# Antibody mutations against a DUF2997 domain

The target is a DUF2997 domain-containing protein from the Microgenomates group.

Target sequence: MADKITIIIHTERGEQTIVVDARVAGCLADGAFDAYEALYDGHGKLLNSRSEGVAGDLAKAGDVLRSVFNEVVYQAPQPPQKP

Starting antibody Fv, numbered sequentially along each chain: VH: QVQLQESGPGLVKPSETLSLTCTVSGGSSSFSRHYYGWIRQPPGKGLEWIGSIRKSGKLYYNPSLKSRVTISVDTSKNQFSLKMNSMTAADTAVYYCARSDFRFFFPKGVIFAQWVGYWGQGTLVTVSS VL: QSALTQPPSVSGAPGQRVAISCTGSSANTVDGGFVHWYQQLPRTAPKLLIYGNNNRPSGVPDRFSGSQSGTSASLVITGLQPEDEADYFCQSGGDGPFPLVFGTGTKVTVL

Backbone model:
Amino acid sequence: MADKITIIIHTERGEQTIVVDARVAGCLADGAFDAYEALYDGHGKLLNSRSEGVAGDLAKAGDVLRSVFNEVVYQAPQPPQKP
Amino acid sequence: QVQLQESGPGLVKPSETLSLTCTVSGGSSSFSRHYYGWIRQPPGKGLEWIGSIRKSGKLYYNPSLKSRVTISVDTSKNQFSLKMNSMTAADTAVYYCARSDFRFFFPKGVIFAQWVGYWGQGTLVTVSS
Amino acid sequence: QSALTQPPSVSGAPGQRVAISCTGSSANTVDGGFVHWYQQLPRTAPKLLIYGNNNRPSGVPDRFSGSQSGTSASLVITGLQPEDEADYFCQSGGDGPFPLVFGTGTKVTVL
């Protein structure tokens, strides 16, 4: 049995639901981060200041998707290290 | 455990090109999820970031050095390289290869945090006639 | 790009507390961001000591701690040991993925 992720897209016309293999979260996270980087120049400055909101949303989407991928694909992560 | 090892010549003549390679070994090396880069330290002085790259091929570089720096990745060999043109005595330094980790934090806007988790042992490059 | 400002040196006797400041040359590089610290023992590569203001990687003794307030960050060493004699560097970033901006470095001397 393979784990799934559900993506819900809310529009003014209603919800669209996409159910895909959980491994897709990793691919989507990588894509979101690639898109995030594309908004910046080679010095790490935003190419267009109007893109700040989109950059933030891509960072959030990428981080959430990466966290889901790590949690779901790894499943029971190793016990946390203690100080 | 991820390990980084610099290789290349320790002596470069003025005006020539420095060429260094870093070999990444151990652990689950991933050029797509980490930045790999170069940092240098002139003797007795501080650290200067030169440039970094990810598997995507997007190069980030120190503006003061941009016209002289090329960084490339060979994922089949788990290597990345630095070329720096037009070397001068001011470029004499220990050169470190580095793998950095990053994280986004969201509670008060979006913050990109990046730190160098792994350093090579460093290689001294002397520019001398 | 400007380096973060650190004192050139600090010193203390074994068992004492020393603190190292790290201040942004532009007011906002440290403020609202995260500061990381590296220890460089003599003739060795830097090693990550603290990341994200106050997190210690595995293997770093709890006598090392970090804090950040406003445009300044601080590394504190309590119970100073002879092996802590080293150079210490802070590091921050910009508003995006890069640059990496290092501090000027502080030499800690154990008396």

All structures and binding outcomes here are computed predictions, and none has been measured experimentally.

## CDR-H3 and CDR-L3

Problem 1. With the starting design as the template, what does heavy F102W + F106L + V110M do?

Solution. This CDR-H3 mutant is predicted to bind far more weakly. In the template, heavy F102 rests on target F33, heavy F106 on target A59, K60 and D63, and heavy V110 on target G56 and K60. The mutant has no reliable placement. Reshaping these side chains may spoil the fit against the helices, but no single mutation can be blamed.

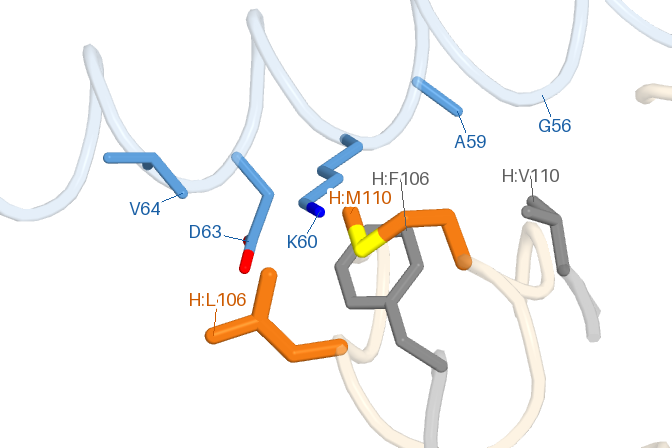
Heavy F106L + V110M near target G56, A59, K60 and D63, with old side chains gray, new ones orange and target residues blue. Dashes in these pictures mark polar contacts in a single prediction; the text follows the consensus of the predictions, so the two can differ.

Problem 2. How does heavy F102I + V110M + light P97D + F98L fare?

Solution. It is computed to be strongly unfavorable, and its position is uncertain. Heavy 102 loses the ring that meets target F33, and heavy 110 lengthens. In CDR-L3, light P97 lies against target Y36 and Y40, while light F98 only grazes target H43 and G44. Aspartate may suit those tyrosine rings poorly, though its effect is not isolated.

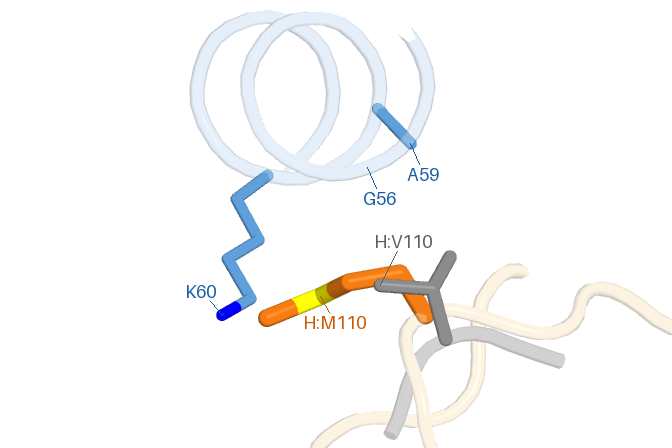
Heavy V110M, laid onto the template's pose, near target G56, A59 and K60.

Problem 3. What follows from heavy V110I + F112I + light G96R + F98D?

Solution. Much weaker binding is predicted, with no dependable pose. Heavy 112 gives up the ring that contacts target F33 and Y36. Light G96, which brushes target Y36, Y40 and G44, becomes large and charged. Either could disturb the aromatic patch, and the other two mutations may contribute.

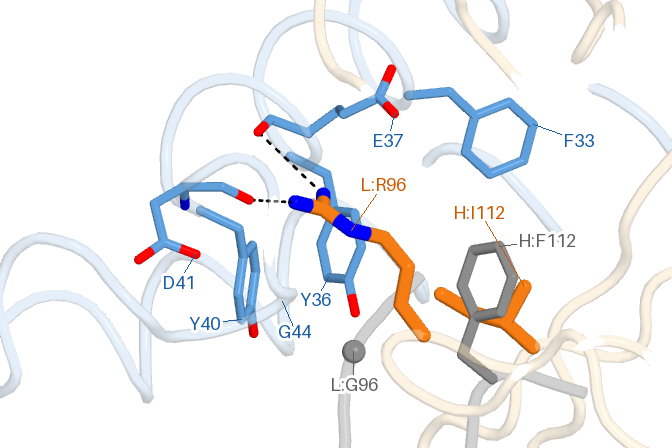
Light G96R + heavy F112I near target F33, Y36, Y40 and G44.

Problem 4. What does light G96L do by itself?

Solution. The mutant is predicted to bind far more weakly and finds no clear docking position. Glycine makes little contact here, so its value probably lies in leaving room beside target Y36 and Y40, or in permitting a backbone shape that leucine resists.

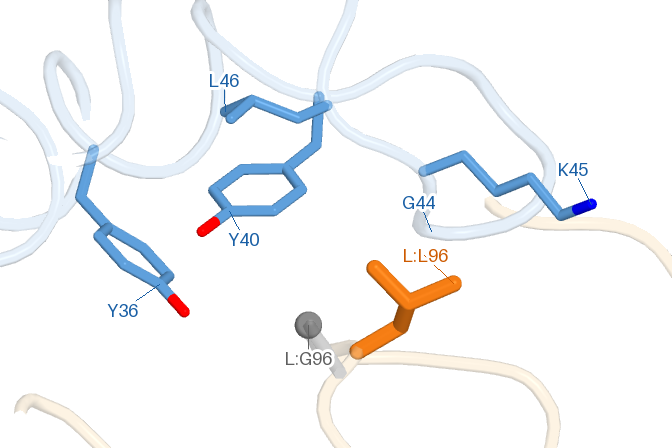
Light G96L, laid onto the template's pose, near target Y36, Y40 and G44.

## The heavy-chain loops around target F33 and E37

Problem 5. How does heavy K58R + F104Y + F106I compare with the template?

Solution. The combination is computed to be very unfavorable, leaving the pose unresolved. Heavy K58, in CDR-H2, lies along target E37 and hydrogen-bonds to the target Y40 backbone. Heavy F104 nestles among target F33, Y36 and A59. Adding a hydroxyl there while removing the ring at heavy 106 may upset nonpolar packing, but the effects cannot be separated.

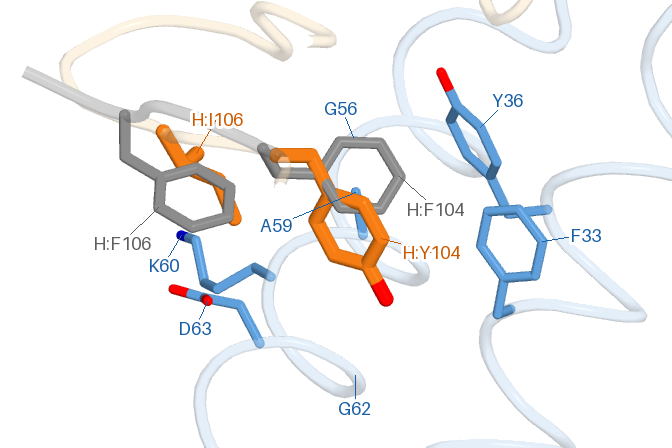
Heavy F104Y + F106I near target F33, Y36, A59, K60 and D63.

Problem 6. What about heavy F31S + S32H + K58R + L59T?

Solution. This mutant is predicted to bind more tightly and becomes the template. Heavy R58 hydrogen-bonds to the backbone of target E37, Y40 and D41, extending the lysine's hold on Y40. Heavy 31 and 32, in CDR-H1, still make no consistent contact, and heavy 59 still only skims target G42. Elsewhere, the heavy F106 backbone gains a hydrogen bond to target Q81, and heavy Y61 stops packing against target H43. Arginine's broad donor group suits the carbonyls at a helix end, a plausible but unisolated explanation.

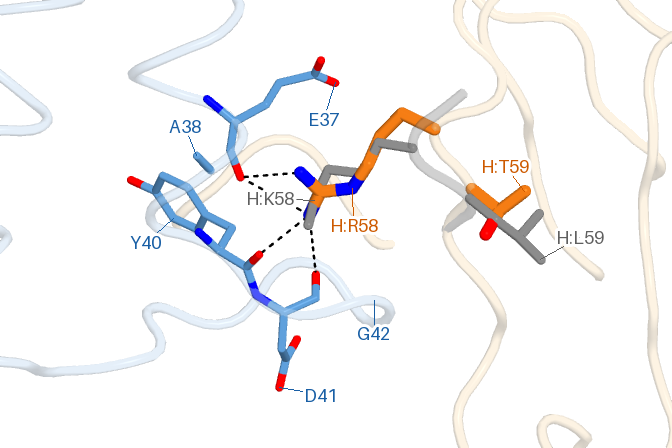
Heavy K58R + L59T near target E37, Y40, D41 and G42.

Problem 7. What is the effect of heavy F102Y?

Solution. Predicted binding is much weaker, and no trustworthy pose emerges. The mutation only adds a hydroxyl to the ring touching target F33, and the contacts do not explain so large a loss.

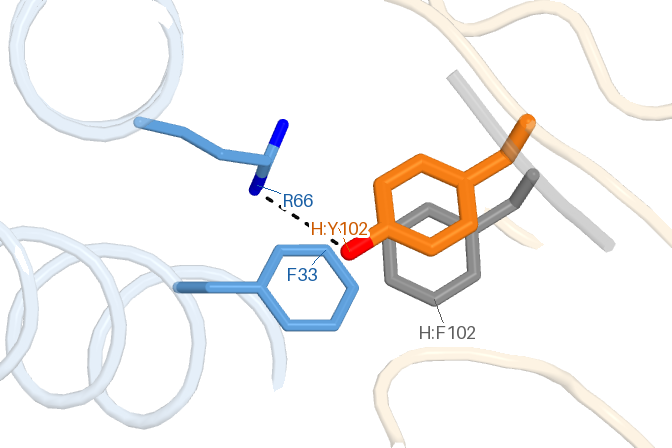
Heavy F102Y near target F33 and R66.

Problem 8. What happens with heavy Y60F, in CDR-H2?

Solution. Predicted binding is about the same, so the template stays. The hydrogen bond to target E37 disappears, but the ring still covers target E37, G42 and G44 and also meets D41. The hydroxyl appears dispensable, perhaps because heavy Y35 and R54 also engage that carboxylate.

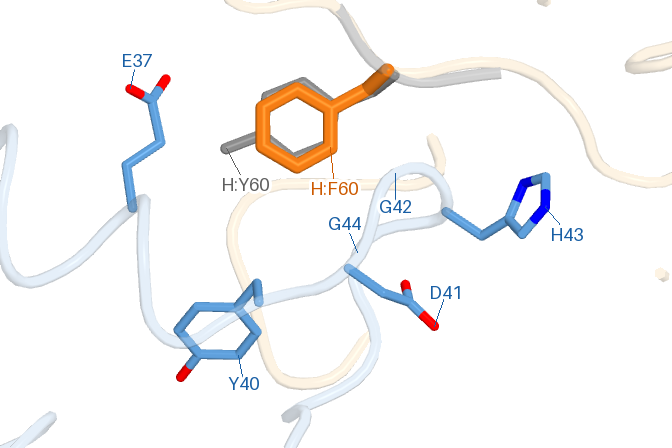
Heavy Y60F near target E37, D41, G42 and G44.

## The light-chain loops and the CDR-H2 edge

Problem 9. What does light N55M, in CDR-L2, do?

Solution. It is computed to be roughly neutral and is not adopted. The asparagine has no lasting contact, whereas methionine reaches target P80 and P83. Heavy W115 also gains contact with target P79, and light N54 with target P83. Prolines offer nonpolar surface, but this terminal tail may be too mobile to reward the packing much.

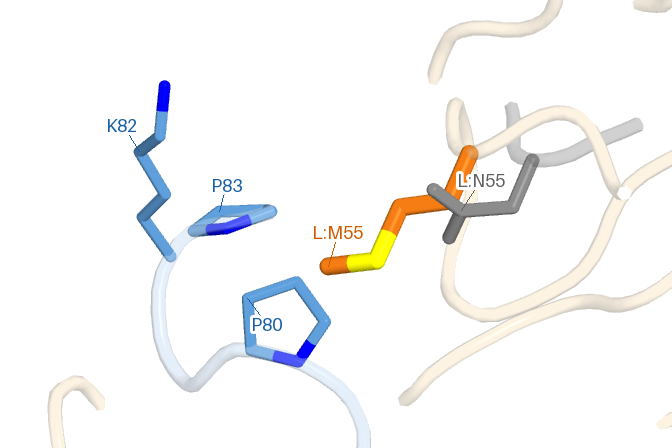
Light N55M near target P80, K82 and P83.

Problem 10. How does light P97V fare?

Solution. The mutant is predicted to bind far more weakly, without a settled pose. Valine is nonpolar and similar in size, so hydrophobicity alone seems insufficient. Proline's ring probably both fits against target Y36 and Y40 and holds the CDR-L3 turn in shape.

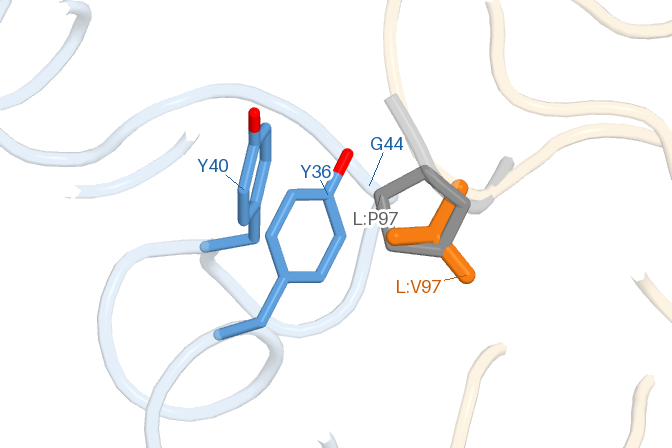
Light P97V near target Y36, Y40 and G44.

Problem 11. What results from heavy Y60F + F102Y + light L100H?

Solution. This is computed to be unfavorable. Heavy F60 keeps target E37 and G42 but loses the hydrogen bond and the G44 contact. Light 100, in CDR-L3, stays clear of the target, while heavy Y35 gains packing on target E37 and light Y51 on target P79. Heavy Y102 sits on target F33, so tyrosine can fit there in some contexts. The cause of the decline is unclear.

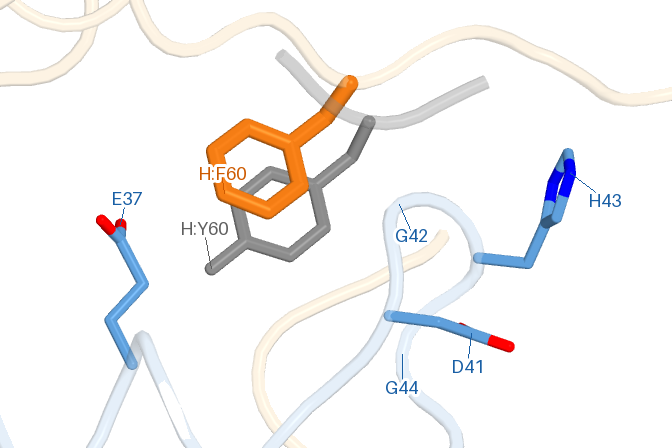
Heavy Y60F near target E37, G42 and G44.

Problem 12. What does heavy Y35N + R58E + Y60T + R103Q do?

Solution. Far weaker binding is predicted, and the antibody cannot be placed reliably. In the template, heavy Y35, R58 and Y60 all hydrogen-bond to target E37, and heavy R103 bonds to the target P79 backbone. The mutant removes two rings and puts a negative charge near target E37 and D41. Repulsion and lost packing are both plausible causes.

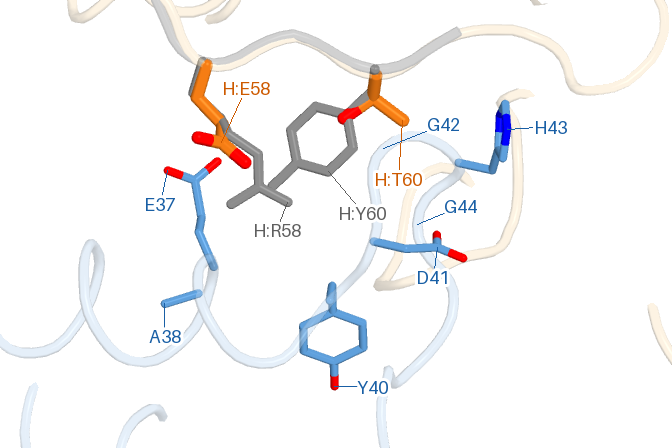
Heavy R58E + Y60T, laid onto the template's pose, near target E37, Y40, D41 and G42.

## The antibody's aromatic side chains

Problem 13. What does heavy F104Y do alone?

Solution. It is computed to be strongly unfavorable, with an ill-defined pose. Heavy F104 contacts target F33, Y36 and A59, and its backbone bonds to target Q81. This nonpolar site probably lacks room or a partner for a hydroxyl, which could also account for Problem 5.

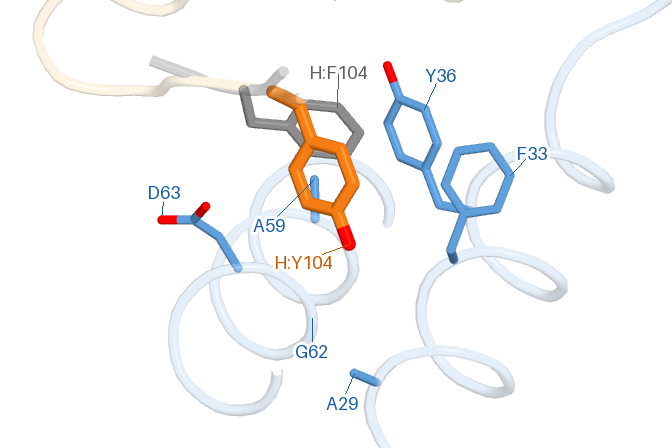
Heavy F104Y near target F33, Y36 and A59.

Problem 14. How does heavy Y60E + F105L + light G96E + F98V compare?

Solution. The mutant is predicted to bind much more weakly and has no convincing placement. Heavy 60 trades its ring for a carboxylate beside target E37, and light 96 again loses its glycine. The rings at heavy 105, on target Q81, and light 98, near target H43, also go. The first two are likely suspects, though neither is isolated here.

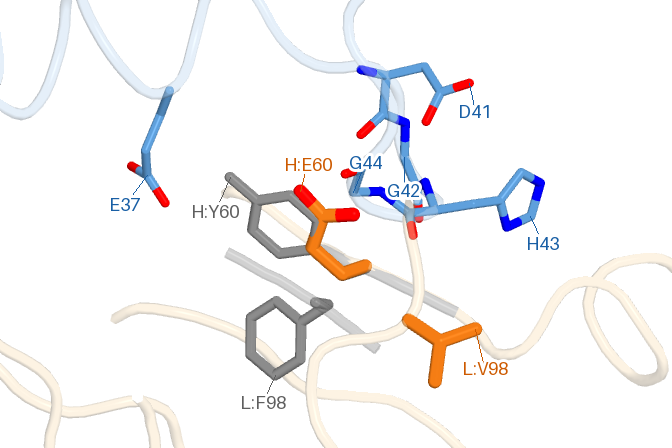
Heavy Y60E + light F98V, laid onto the template's pose, near target E37, G42, H43 and G44.

Problem 15. What comes of heavy Y60F + F102Y + light N55M?

Solution. Tighter binding is predicted, and this becomes the template. Heavy F60 covers target E37, D41, G42 and G44, heavy Y102 stays on target F33, and light M55 meets target P80 and P83. The tail gains further partners: heavy R103 hydrogen-bonds to target Q78, heavy W115 touches target P79, and light N54 touches target P83. Individually, two of these mutations are computed to be neutral and one very unfavorable. Their effects evidently do not add, and the contacts do not fully explain why.

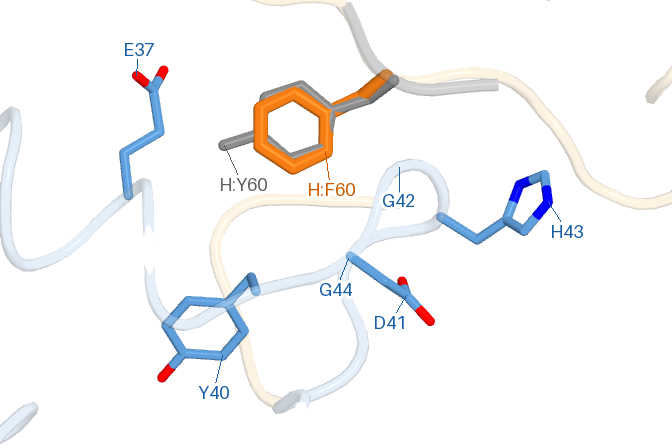
Heavy Y60F near target E37, D41, G42 and G44.

## The target's tail and H43 loop

Problem 16. What does heavy F105I, in CDR-H3, change?

Solution. Predicted binding hardly moves, and the template is kept. Isoleucine loses the ring's contact with target Q81, while heavy R103 lets go of target D63 and Q78. These contacts apparently contribute little.

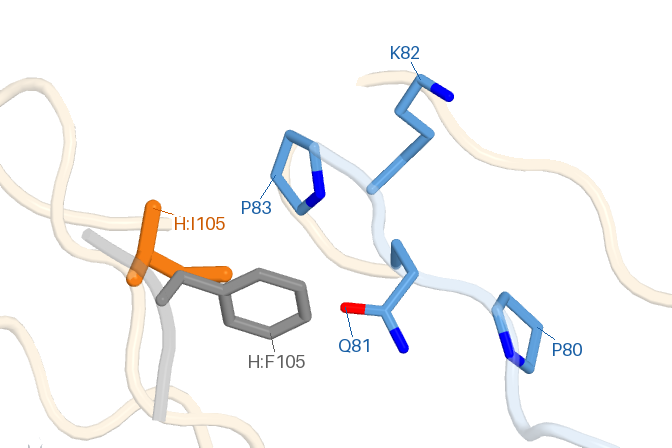
Heavy F105I near target P80, Q81 and P83.

Problem 17. What is the effect of light P99L, in CDR-L3?

Solution. The mutant is predicted to bind more tightly and becomes the template. Proline scarcely reaches target H43, whereas leucine packs against it. Light D95 gains a salt bridge to target K45, and light F98 settles on target Y36 and E37. In exchange, light P97 leaves target Y36, heavy F60 leaves target G44, and heavy V110 leaves target K60. Leucine's reach and freer backbone probably let the loop reseat.

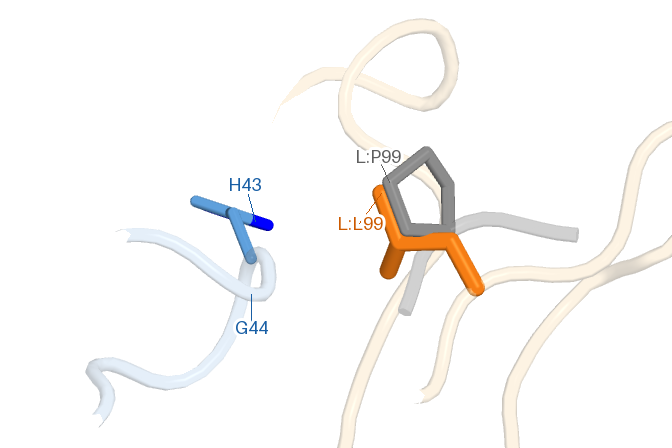
Light P99L near target H43 and G44.

Problem 18. How does heavy R103K, in CDR-H3, fare?

Solution. It is computed to be about neutral and is not carried forward. Arginine forms a salt bridge with target D63 and engages target Q78, P79 and Q81, while lysine holds none of them consistently. Heavy F104, F105 and W115 also lose tail contacts. As in Problem 16, this network seems to matter less than its extent suggests.

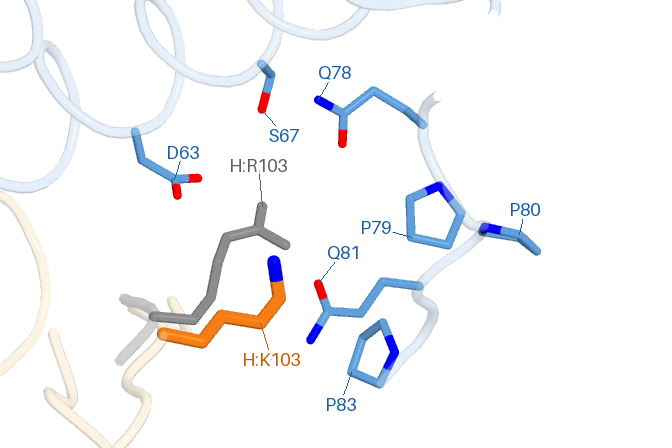
Heavy R103K near target D63, Q78, P79 and Q81.

## What this target wants from a binder

The best design is the mutant from Problem 17, carrying heavy F31S + S32H + K58R + L59T + Y60F + F102Y + light N55M + P99L. It is predicted to bind far more tightly than the starting design, with a confidently modelled interface.

Final sequence: VH: QVQLQESGPGLVKPSETLSLTCTVSGGSSSSHRHYYGWIRQPPGKGLEWIGSIRKSGRTFYNPSLKSRVTISVDTSKNQFSLKMNSMTAADTAVYYCARSDYRFFFPKGVIFAQWVGYWGQGTLVTVSS VL: QSALTQPPSVSGAPGQRVAISCTGSSANTVDGGFVHWYQQLPRTAPKLLIYGNNMRPSGVPDRFSGSQSGTSASLVITGLQPEDEADYFCQSGGDGPFLLVFGTGTKVTVL

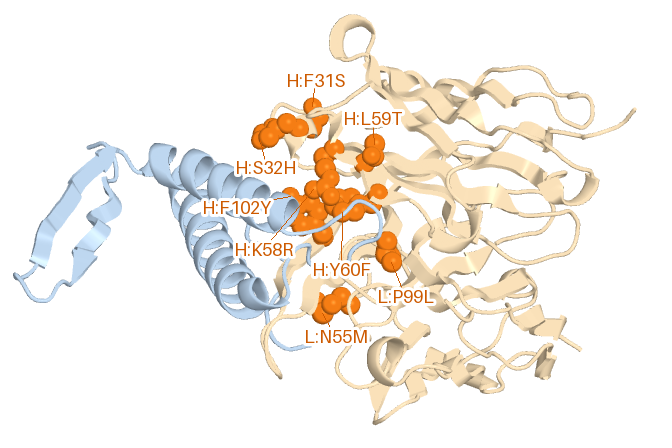
The whole final complex, with the target pale blue, the antibody pale orange and side chains that differ from the start as orange spheres.

The predictions favor aromatic cover over target F33, Y36 and A59, especially phenylalanine at heavy 104. The rings at heavy 106 and 112 are retained, though never tested alone, and tyrosine at heavy 102 depends on its context. Around target E37, they favor donors and positive charge, supplied by heavy Y35, R54 and R58, with a ring at heavy 60 whose hydroxyl is optional.

In CDR-L3, the predictions favor glycine at light 96, proline at light 97 against target Y40, and leucine at light 99 against target H43. Tail contacts through heavy 103 and 105 appear replaceable, and light M55 features in a predicted gain only in combination.

They argue against a hydroxyl at heavy 104, bulk at light 96 and replacing light P97. Acidic side chains at heavy 58 or 60 also look unpromising, although that evidence comes only from combined mutations.